The target is 3-dehydroquinate dehydratase, and the starting design is a helical minibinder of 63 residues. Nothing here is assayed: all structures and effects on binding are a model's predictions.

Target sequence: MKNILLINGPNLNLLGTREPQIYGADTLADVERRLIESAAGRGVAVQCFQSNSEGGLVDRIHAARDEGVDAVIINAGAYTHTSVAIRDALAGVAIPFVEVHISNVHRREPFRHHSYLSDLAEGVIVGLGVYGYEAALDFLIRRQG

Starting design: SREEEIRELKEEILEIIKKIEKRSKNGDQSKAIVRAALKVVRESDDPDELRRLLKVLKRYYEP

Folding the sequences together gives this model.
Amino acid sequence: MKNILLINGPNLNLLGTREPQIYGADTLADVERRLIESAAGRGVAVQCFQSNSEGGLVDRIHAARDEGVDAVIINAGAYTHTSVAIRDALAGVAIPFVEVHISNVHRREPFRHHSYLSDLAEGVIVGLGVYGYEAALDFLIRRQG
Amino acid sequence: SREEEIRELKEEILEIIKKIEKRSKNGDQSKAIVRAALKVVRESDDPDELRRLLKVLKRYYEP
């Protein structure tokens, strides 16, 4: 495990400033910094990408294969529940990924209960706050195969 | 010697940090890796840790 890509979808750029009772007070930059620092100490490079654009997320996933990314951590935001395009991009590049949700989506609106990504993911982490990103990173770094 | 290896690894790490800082292409992420690397250089005398960090920095500089 050498290179991990963190992908965050729409509205995750507002993390730490909107609805902190749901998502906590940590900003996306705080999460990114902690993952980069933690992984570097374990010999792993982490790159981070956030976009509100479905096409931007698809293009970033495509580029990950050319870059030799070994695994993805993805919080696709709302696109988790709607995007066949992101699903097909992840399947097409065949890079293993972990799906992360900061909140427990199963305790929220019915339209958040289904994911287009979960049946392709190596694992799904929900409802553990921003710790879910760190758990995903630790899982991927420990993964040998 | 072990001490010479540590010094040489730290020097190489600092050289790559300078190269990363000059590129400035991905500013916030580059700042995070540079800060992490500088902390390790200041606090570590473990050559295995320094070798691992050097590999990570090379991947950041020349992906």
């Amino acid at each position: 495990m050498k290179n991990i890509l963190l992908i965050n979808g729409p509205n995750l750029n507002l993390l730490g400033t909107r609805e902190p009772q749901i998502y906590g007070a940590d900003t996306l930059a705080d999460v990114e910094r902690r993952l980069i620092e933690s992984a570097a100490g374990r010999g792993v490079a982490v790159q981070c990408f956030q976009s509100n654009s479905e096409g931007g997320l698809v293009d970033r996933i495509h580029a990950a294969r050319d870059e030799g990314v070994d695994a993805v951590i993805i919080n696709a935001g709302a696109y988790t529940h709607t995007s066949v395009a992101i699903r097909d991009a992840l399947a097409g590049v065949a890079i293993p990924f972990v799906e992360v949700h900061i909140s427990n989506v199963h305790r929220r609106e019915p339209f958040r209960h289904h994911s287009y990504l979960s049946d392709l993911a190596e694992g799904v982490i929900v409802g553990l706050g921003v710790y879910g990103y760190e758990a995903a990173l630790d899982f991927l770094i420990r993964r040998q195969g | 010697s072990r001490e010479e290896e540590i010094r040489e690894l730290k020097e190489e790490i600092l050289e790559i940090i300078k190269k990363i800082e000059k590129r400035s292409k991905n500013g916030d992420q580059s700042k995070a890796i540079v800060r992490a690397a500088l902390k390790v250089v200041r606090e570590s005398d473990d050559p295995d840790e320094l070798r691992r960090l050097l590999k990570v920095l090379k991947r950041y500089y020349e992906p």

The binder's second helix lies against a target helix. Binder Ala32, Ile33 and Ala36 cover target Arg33, Ile36 and Glu37, while binder Gln29 hydrogen-bonds to the backbone of target Cys48 on the adjoining strand. From the binder's third helix, Arg52, Val56, Arg59 and Tyr60 meet that strand and the turn leading into it.

## Design 1: position 52

The Arg52 to Leu variant is dropped, as it is predicted to bind worse. Arginine rests against target Gly43, whereas with leucine the binder has no reliable placement. This turn may suit a long polar side chain better than a branched hydrocarbon.

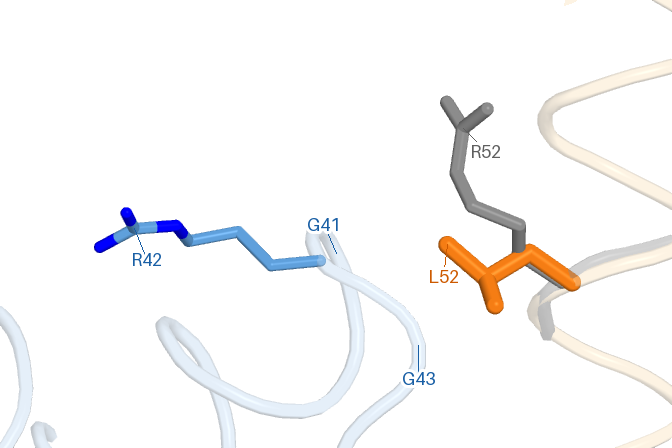
Arg52 to Leu, overlaid on the earlier pose near target Gly41, Arg42 and Gly43, with the old side chain gray, the new one orange and target residues blue. Dashes in these pictures mark polar contacts in a single prediction; only those that persist from model to model count as bonds in the text.

## Design 2: positions 32 and 33

Ala32 to Glu with Ile33 to Glu appears to impair modelled binding. Both original residues pack on target Ile36, and the variant's pose is uncertain. Burying carboxylates against a hydrophobic side chain is plausibly costly, though neither substitution is isolated.

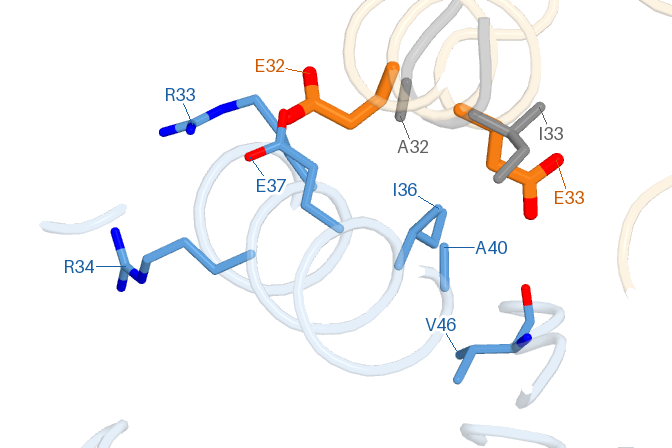
Ala32 to Glu and Ile33 to Glu, overlaid on the earlier pose near target Arg33, Ile36 and Glu37.

## Design 3: positions 32 and 35

For Ala32 to Gln with Arg35 to Glu, the predicted change in binding is a decrease. Binder Arg35 starts beside target Arg33, salt-bridged to target Glu37; the variant cannot be placed with confidence. Crowding at position 32 or repulsion from Glu37 could contribute.

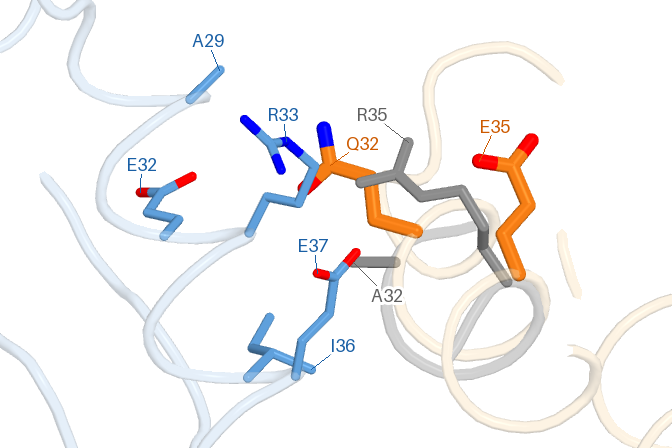
Ala32 to Gln and Arg35 to Glu, overlaid on the earlier pose near target Arg33, Ile36 and Glu37.

## Design 4: position 29

Computed binding for Gln29 to His shows a loss relative to the incumbent. Glutamine touches target Ile36 and Cys48 and bonds to the latter's backbone. Histidine gives no dependable pose, perhaps because its ring cannot reproduce the flexible amide's reach.

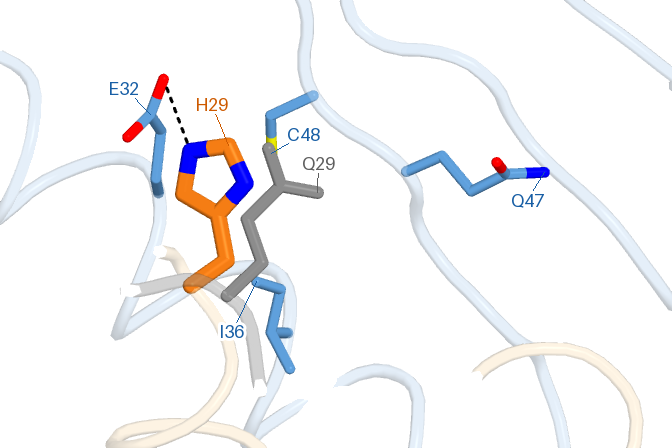
Gln29 to His near target Ile36, Gln47 and Cys48.

## Design 5: positions 32 and 56

Modelled here are Ala32 to His and Val56 to Gln, which together appear to impair binding. Alanine sits against target Arg33 and Ile36, and valine against target Ala40, Gly43, Val44 and Ala45. The variant's placement is unclear; a larger, more polar side chain could disturb either patch.

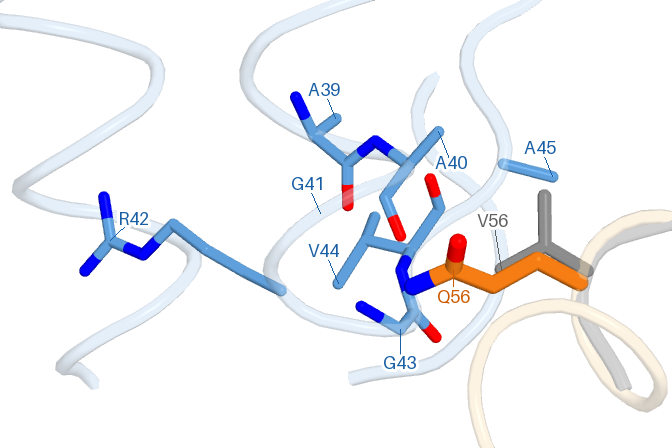
Val56 to Gln, overlaid on the earlier pose near target Ala40, Gly43, Val44 and Ala45.

## Design 6: positions 35 and 53

With Arg35 to Glu and Leu53 to Thr, the binder is expected to bind less tightly. An acid replaces the salt-bridge partner of target Glu37, and threonine replaces a leucine that grazes target Ala40. No trustworthy pose emerges, and the effects cannot be separated.

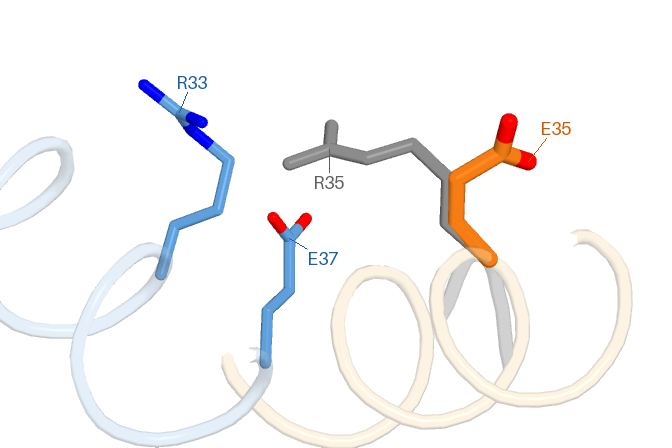
Arg35 to Glu, overlaid on the earlier pose near target Arg33 and Glu37.

## Design 7: positions 59 and 60

The variant with Arg59 to Tyr and Tyr60 to Trp is predicted to bind better and becomes the incumbent. Arginine contacted target Lys2 and the Gly43 backbone, while Tyr59 spreads over target Met1, Asn3, Ala45 and Gln47. Position 60 trades target Ala45 and a backbone bond to Val46 for packing on Ile36, and binder Val56 gains target Met1. Broader packing may outweigh the lost hydrogen bonds.

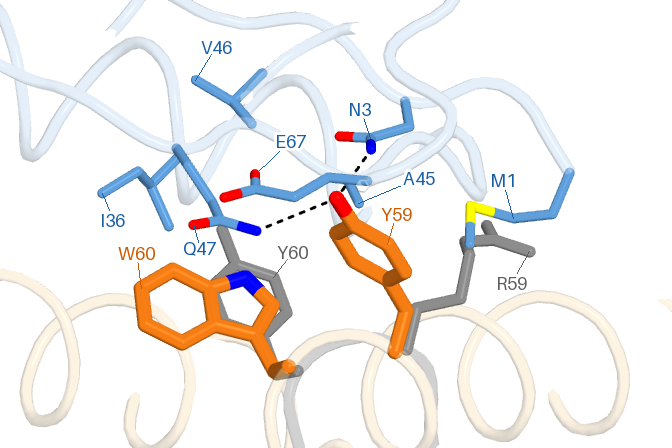
Arg59 to Tyr and Tyr60 to Trp near target Met1, Asn3, Ile36, Ala45 and Gln47.

## Design 8: position 32

Ala32 to Val appears to weaken predicted binding. Valine still meets target Arg33 and Ile36, but binder Val56 and Tyr59 both lose target Met1. The added bulk may shift the whole binder.

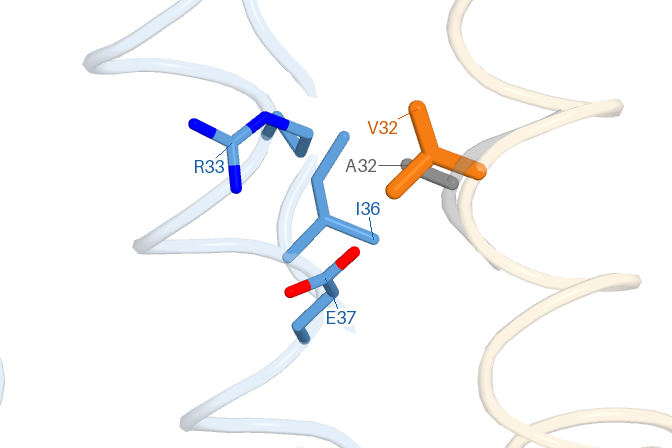
Ala32 to Val near target Arg33, Ile36 and Glu37.

## Design 9: position 28

For Asp28 to Arg, the computed change in binding is an increase, and the substitution is kept. Aspartate only brushes target Ala29, whereas arginine lies against it and forms a salt bridge with target Glu32. Complementing that acid probably explains the gain.

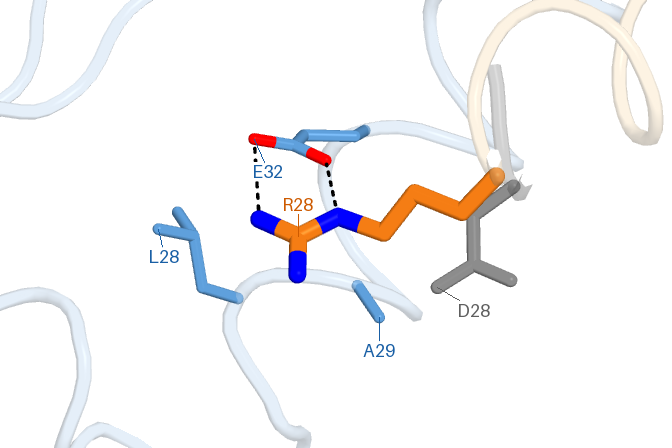
Asp28 to Arg near target Leu28, Ala29 and Glu32.

## Design 10: position 32

Predicted binding for Ala32 to Gly shows a large loss relative to the incumbent. The methyl group against target Arg33 and Ile36 disappears, and the pose becomes uncertain. Glycine also tends to destabilize helices. With valine losing too, alanine seems to be the size that fits.

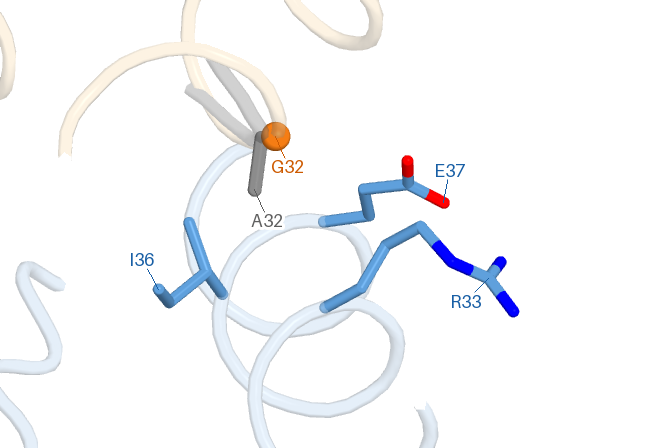
Ala32 to Gly, overlaid on the earlier pose near target Arg33, Ile36 and Glu37.

## Design 11: position 35

The modelled substitution is Arg35 to Phe, and it appears to impair binding. Packing on target Arg33 and the salt bridge to target Glu37 give way to a glancing touch on Glu37. A hydrophobic ring may be poorly suited to these charged neighbours.

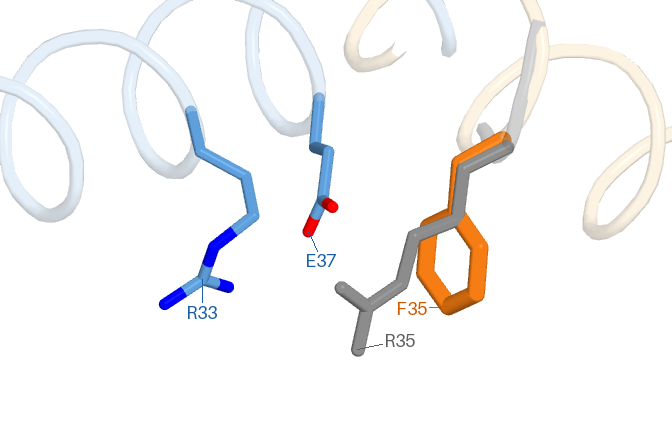
Arg35 to Phe near target Arg33 and Glu37.

## Design 12: position 35

With Arg35 to Asn, the binder is predicted to bind about as tightly, and the incumbent stays. Asparagine makes no lasting target contact, so the salt bridge looks dispensable. Arginine's attraction to target Glu37 may be offset by repulsion from target Arg33.

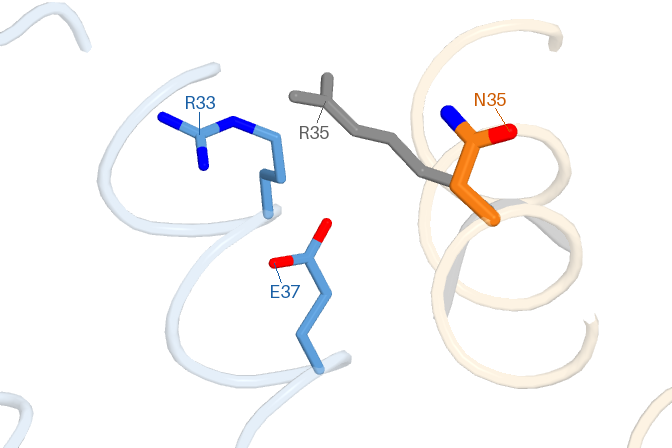
Arg35 to Asn near target Arg33 and Glu37.

## Design 13: position 40

The Val40 to Ile variant is a keeper, with better predicted binding. Valine has no persistent target contact, and isoleucine just reaches target Ala40 and Gly41. Elsewhere, binder Glu49 now meets target Gly41, while binder Arg52 bonds to that residue's backbone and packs on target Arg42. The benefit may be indirect, through closer seating of the third helix.

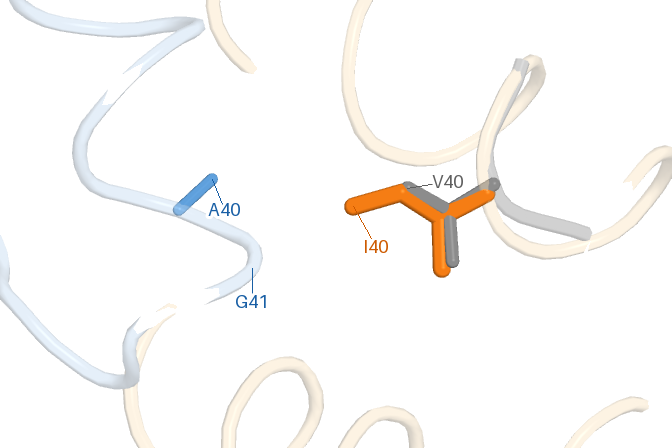
Val40 to Ile near target Ala40 and Gly41.

## Design 14: position 52

Arg52 to Glu appears to reduce computed binding. Glutamate retains target Gly43 but loses Arg42 and the bond to the Gly41 backbone. Unlike arginine, its side chain cannot donate a hydrogen bond to a carbonyl, which may explain the loss.

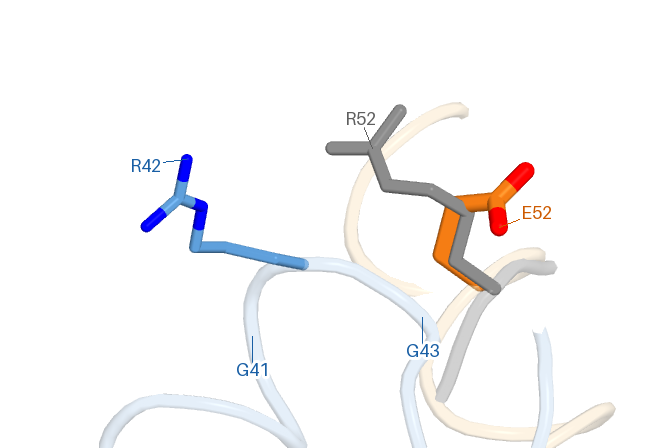
Arg52 to Glu near target Gly41, Arg42 and Gly43.

## Design 15: position 59

For Tyr59 to Arg, predicted binding decreases. Arginine keeps packing on target Asn3 and Ala45 and adds Lys2, but gives up Met1 and hydrogen bonds to Asn3 and Gln47. Binder Val56 and Trp60 gain packing, while binder Glu49 and Arg52 lose their recently acquired contacts. This reversion suggests that tyrosine contributes in its own right.

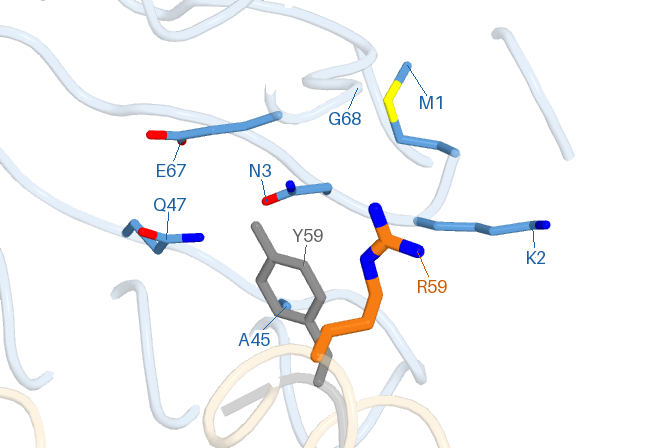
Tyr59 to Arg near target Met1, Lys2, Asn3, Ala45 and Gln47.

## Design 16: positions 33 and 55

Computed binding for Ile33 to Leu with Lys55 to Gly shows a gain over the incumbent, and both are carried forward. Position 33 still packs on target Ile36, and position 55 still skims target Met1. The contacts do not explain the gain or show which substitution supplies it.

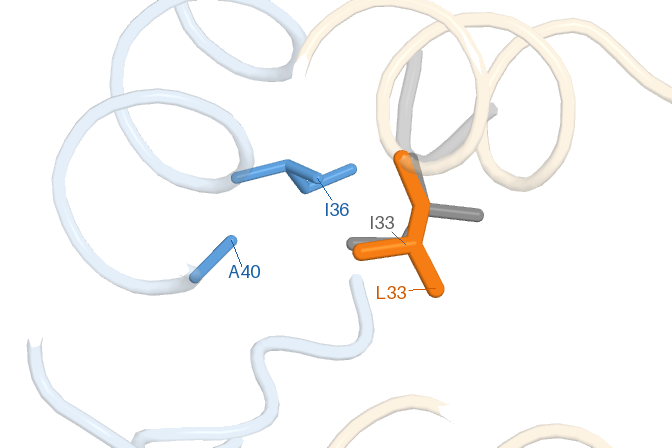
Ile33 to Leu near target Ile36 and Ala40.

## Design 17: position 52

Arg52 to Glu is now modelled on the updated incumbent, and it appears to impair binding. The bond to target Gly41 disappears, contact with target Arg42 and Gly43 becomes marginal, and binder Leu53 loses target Ala40. Arginine again seems to help secure this turn.

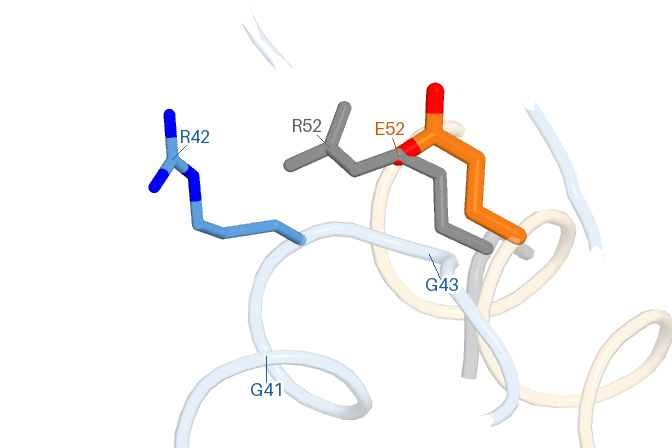
Arg52 to Glu beside target Gly41, Arg42 and Gly43.

## Design 18: position 33

With Leu33 to His, the binder is predicted to bind far less tightly. Histidine still touches target Ile36, and binder Arg35 gains packing on target Arg33, so lost contacts are not the explanation. Burying a polar ring in a hydrophobic patch is a likely cost.

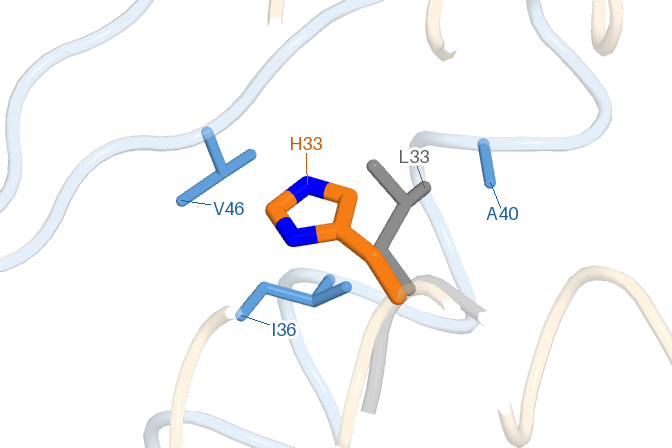
Leu33 to His near target Ile36, Ala40 and Val46.

## Design 19: positions 29 and 59

The variant with Gln29 to Arg and Tyr59 to Ala is dropped, with far worse predicted binding. It removes both the amide bonded to target Cys48 and the ring covering target Met1, Asn3 and Ala45, and no convincing pose remains. Each substitution's share is unknown.

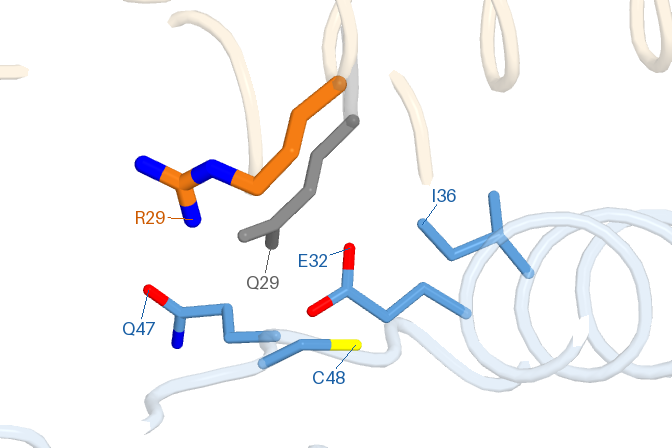
Gln29 to Arg, overlaid on the earlier pose near target Glu32, Ile36 and Cys48.

## Final design

Design 16 is the best overall, carrying Asp28 to Arg, Ile33 to Leu, Val40 to Ile, Lys55 to Gly, Arg59 to Tyr and Tyr60 to Trp. It is predicted to bind far better than the start, with a confidently modelled interface.

Final sequence: SREEEIRELKEEILEIIKKIEKRSKNGRQSKALVRAALKIVRESDDPDELRRLLGVLKYWYEP

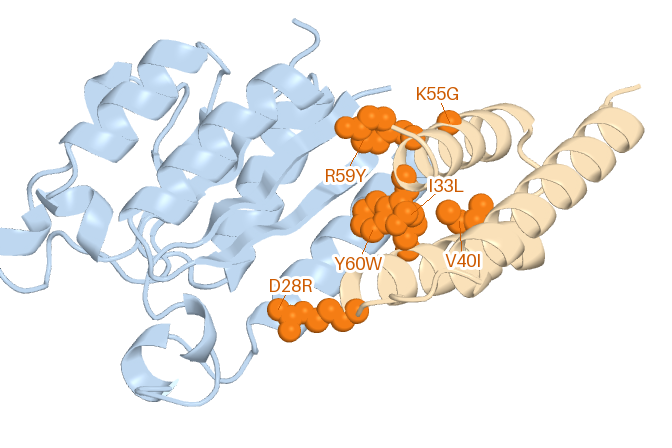
The final complex, with the target pale blue, the binder pale orange and side chains that differ from the start as orange spheres.

On the binder's second helix, the predictions favor arginine at 28 for target Glu32, glutamine at 29 for the target Cys48 backbone, and alanine at 32 with an aliphatic residue at 33 against target Ile36. Isoleucine is preferred to valine at 40, and position 35 accepts arginine or asparagine.

On the third helix, they favor arginine at 52 for the target Gly41 backbone and tyrosine at 59 over target Met1, Asn3 and Ala45. Binder Leu53 and Val56 supply hydrophobic packing between those sites, though neither is varied alone. The predictions argue against glycine or added bulk at 32, histidine at 29, polar residues at 33, phenylalanine at 35, and leucine or glutamate at 52.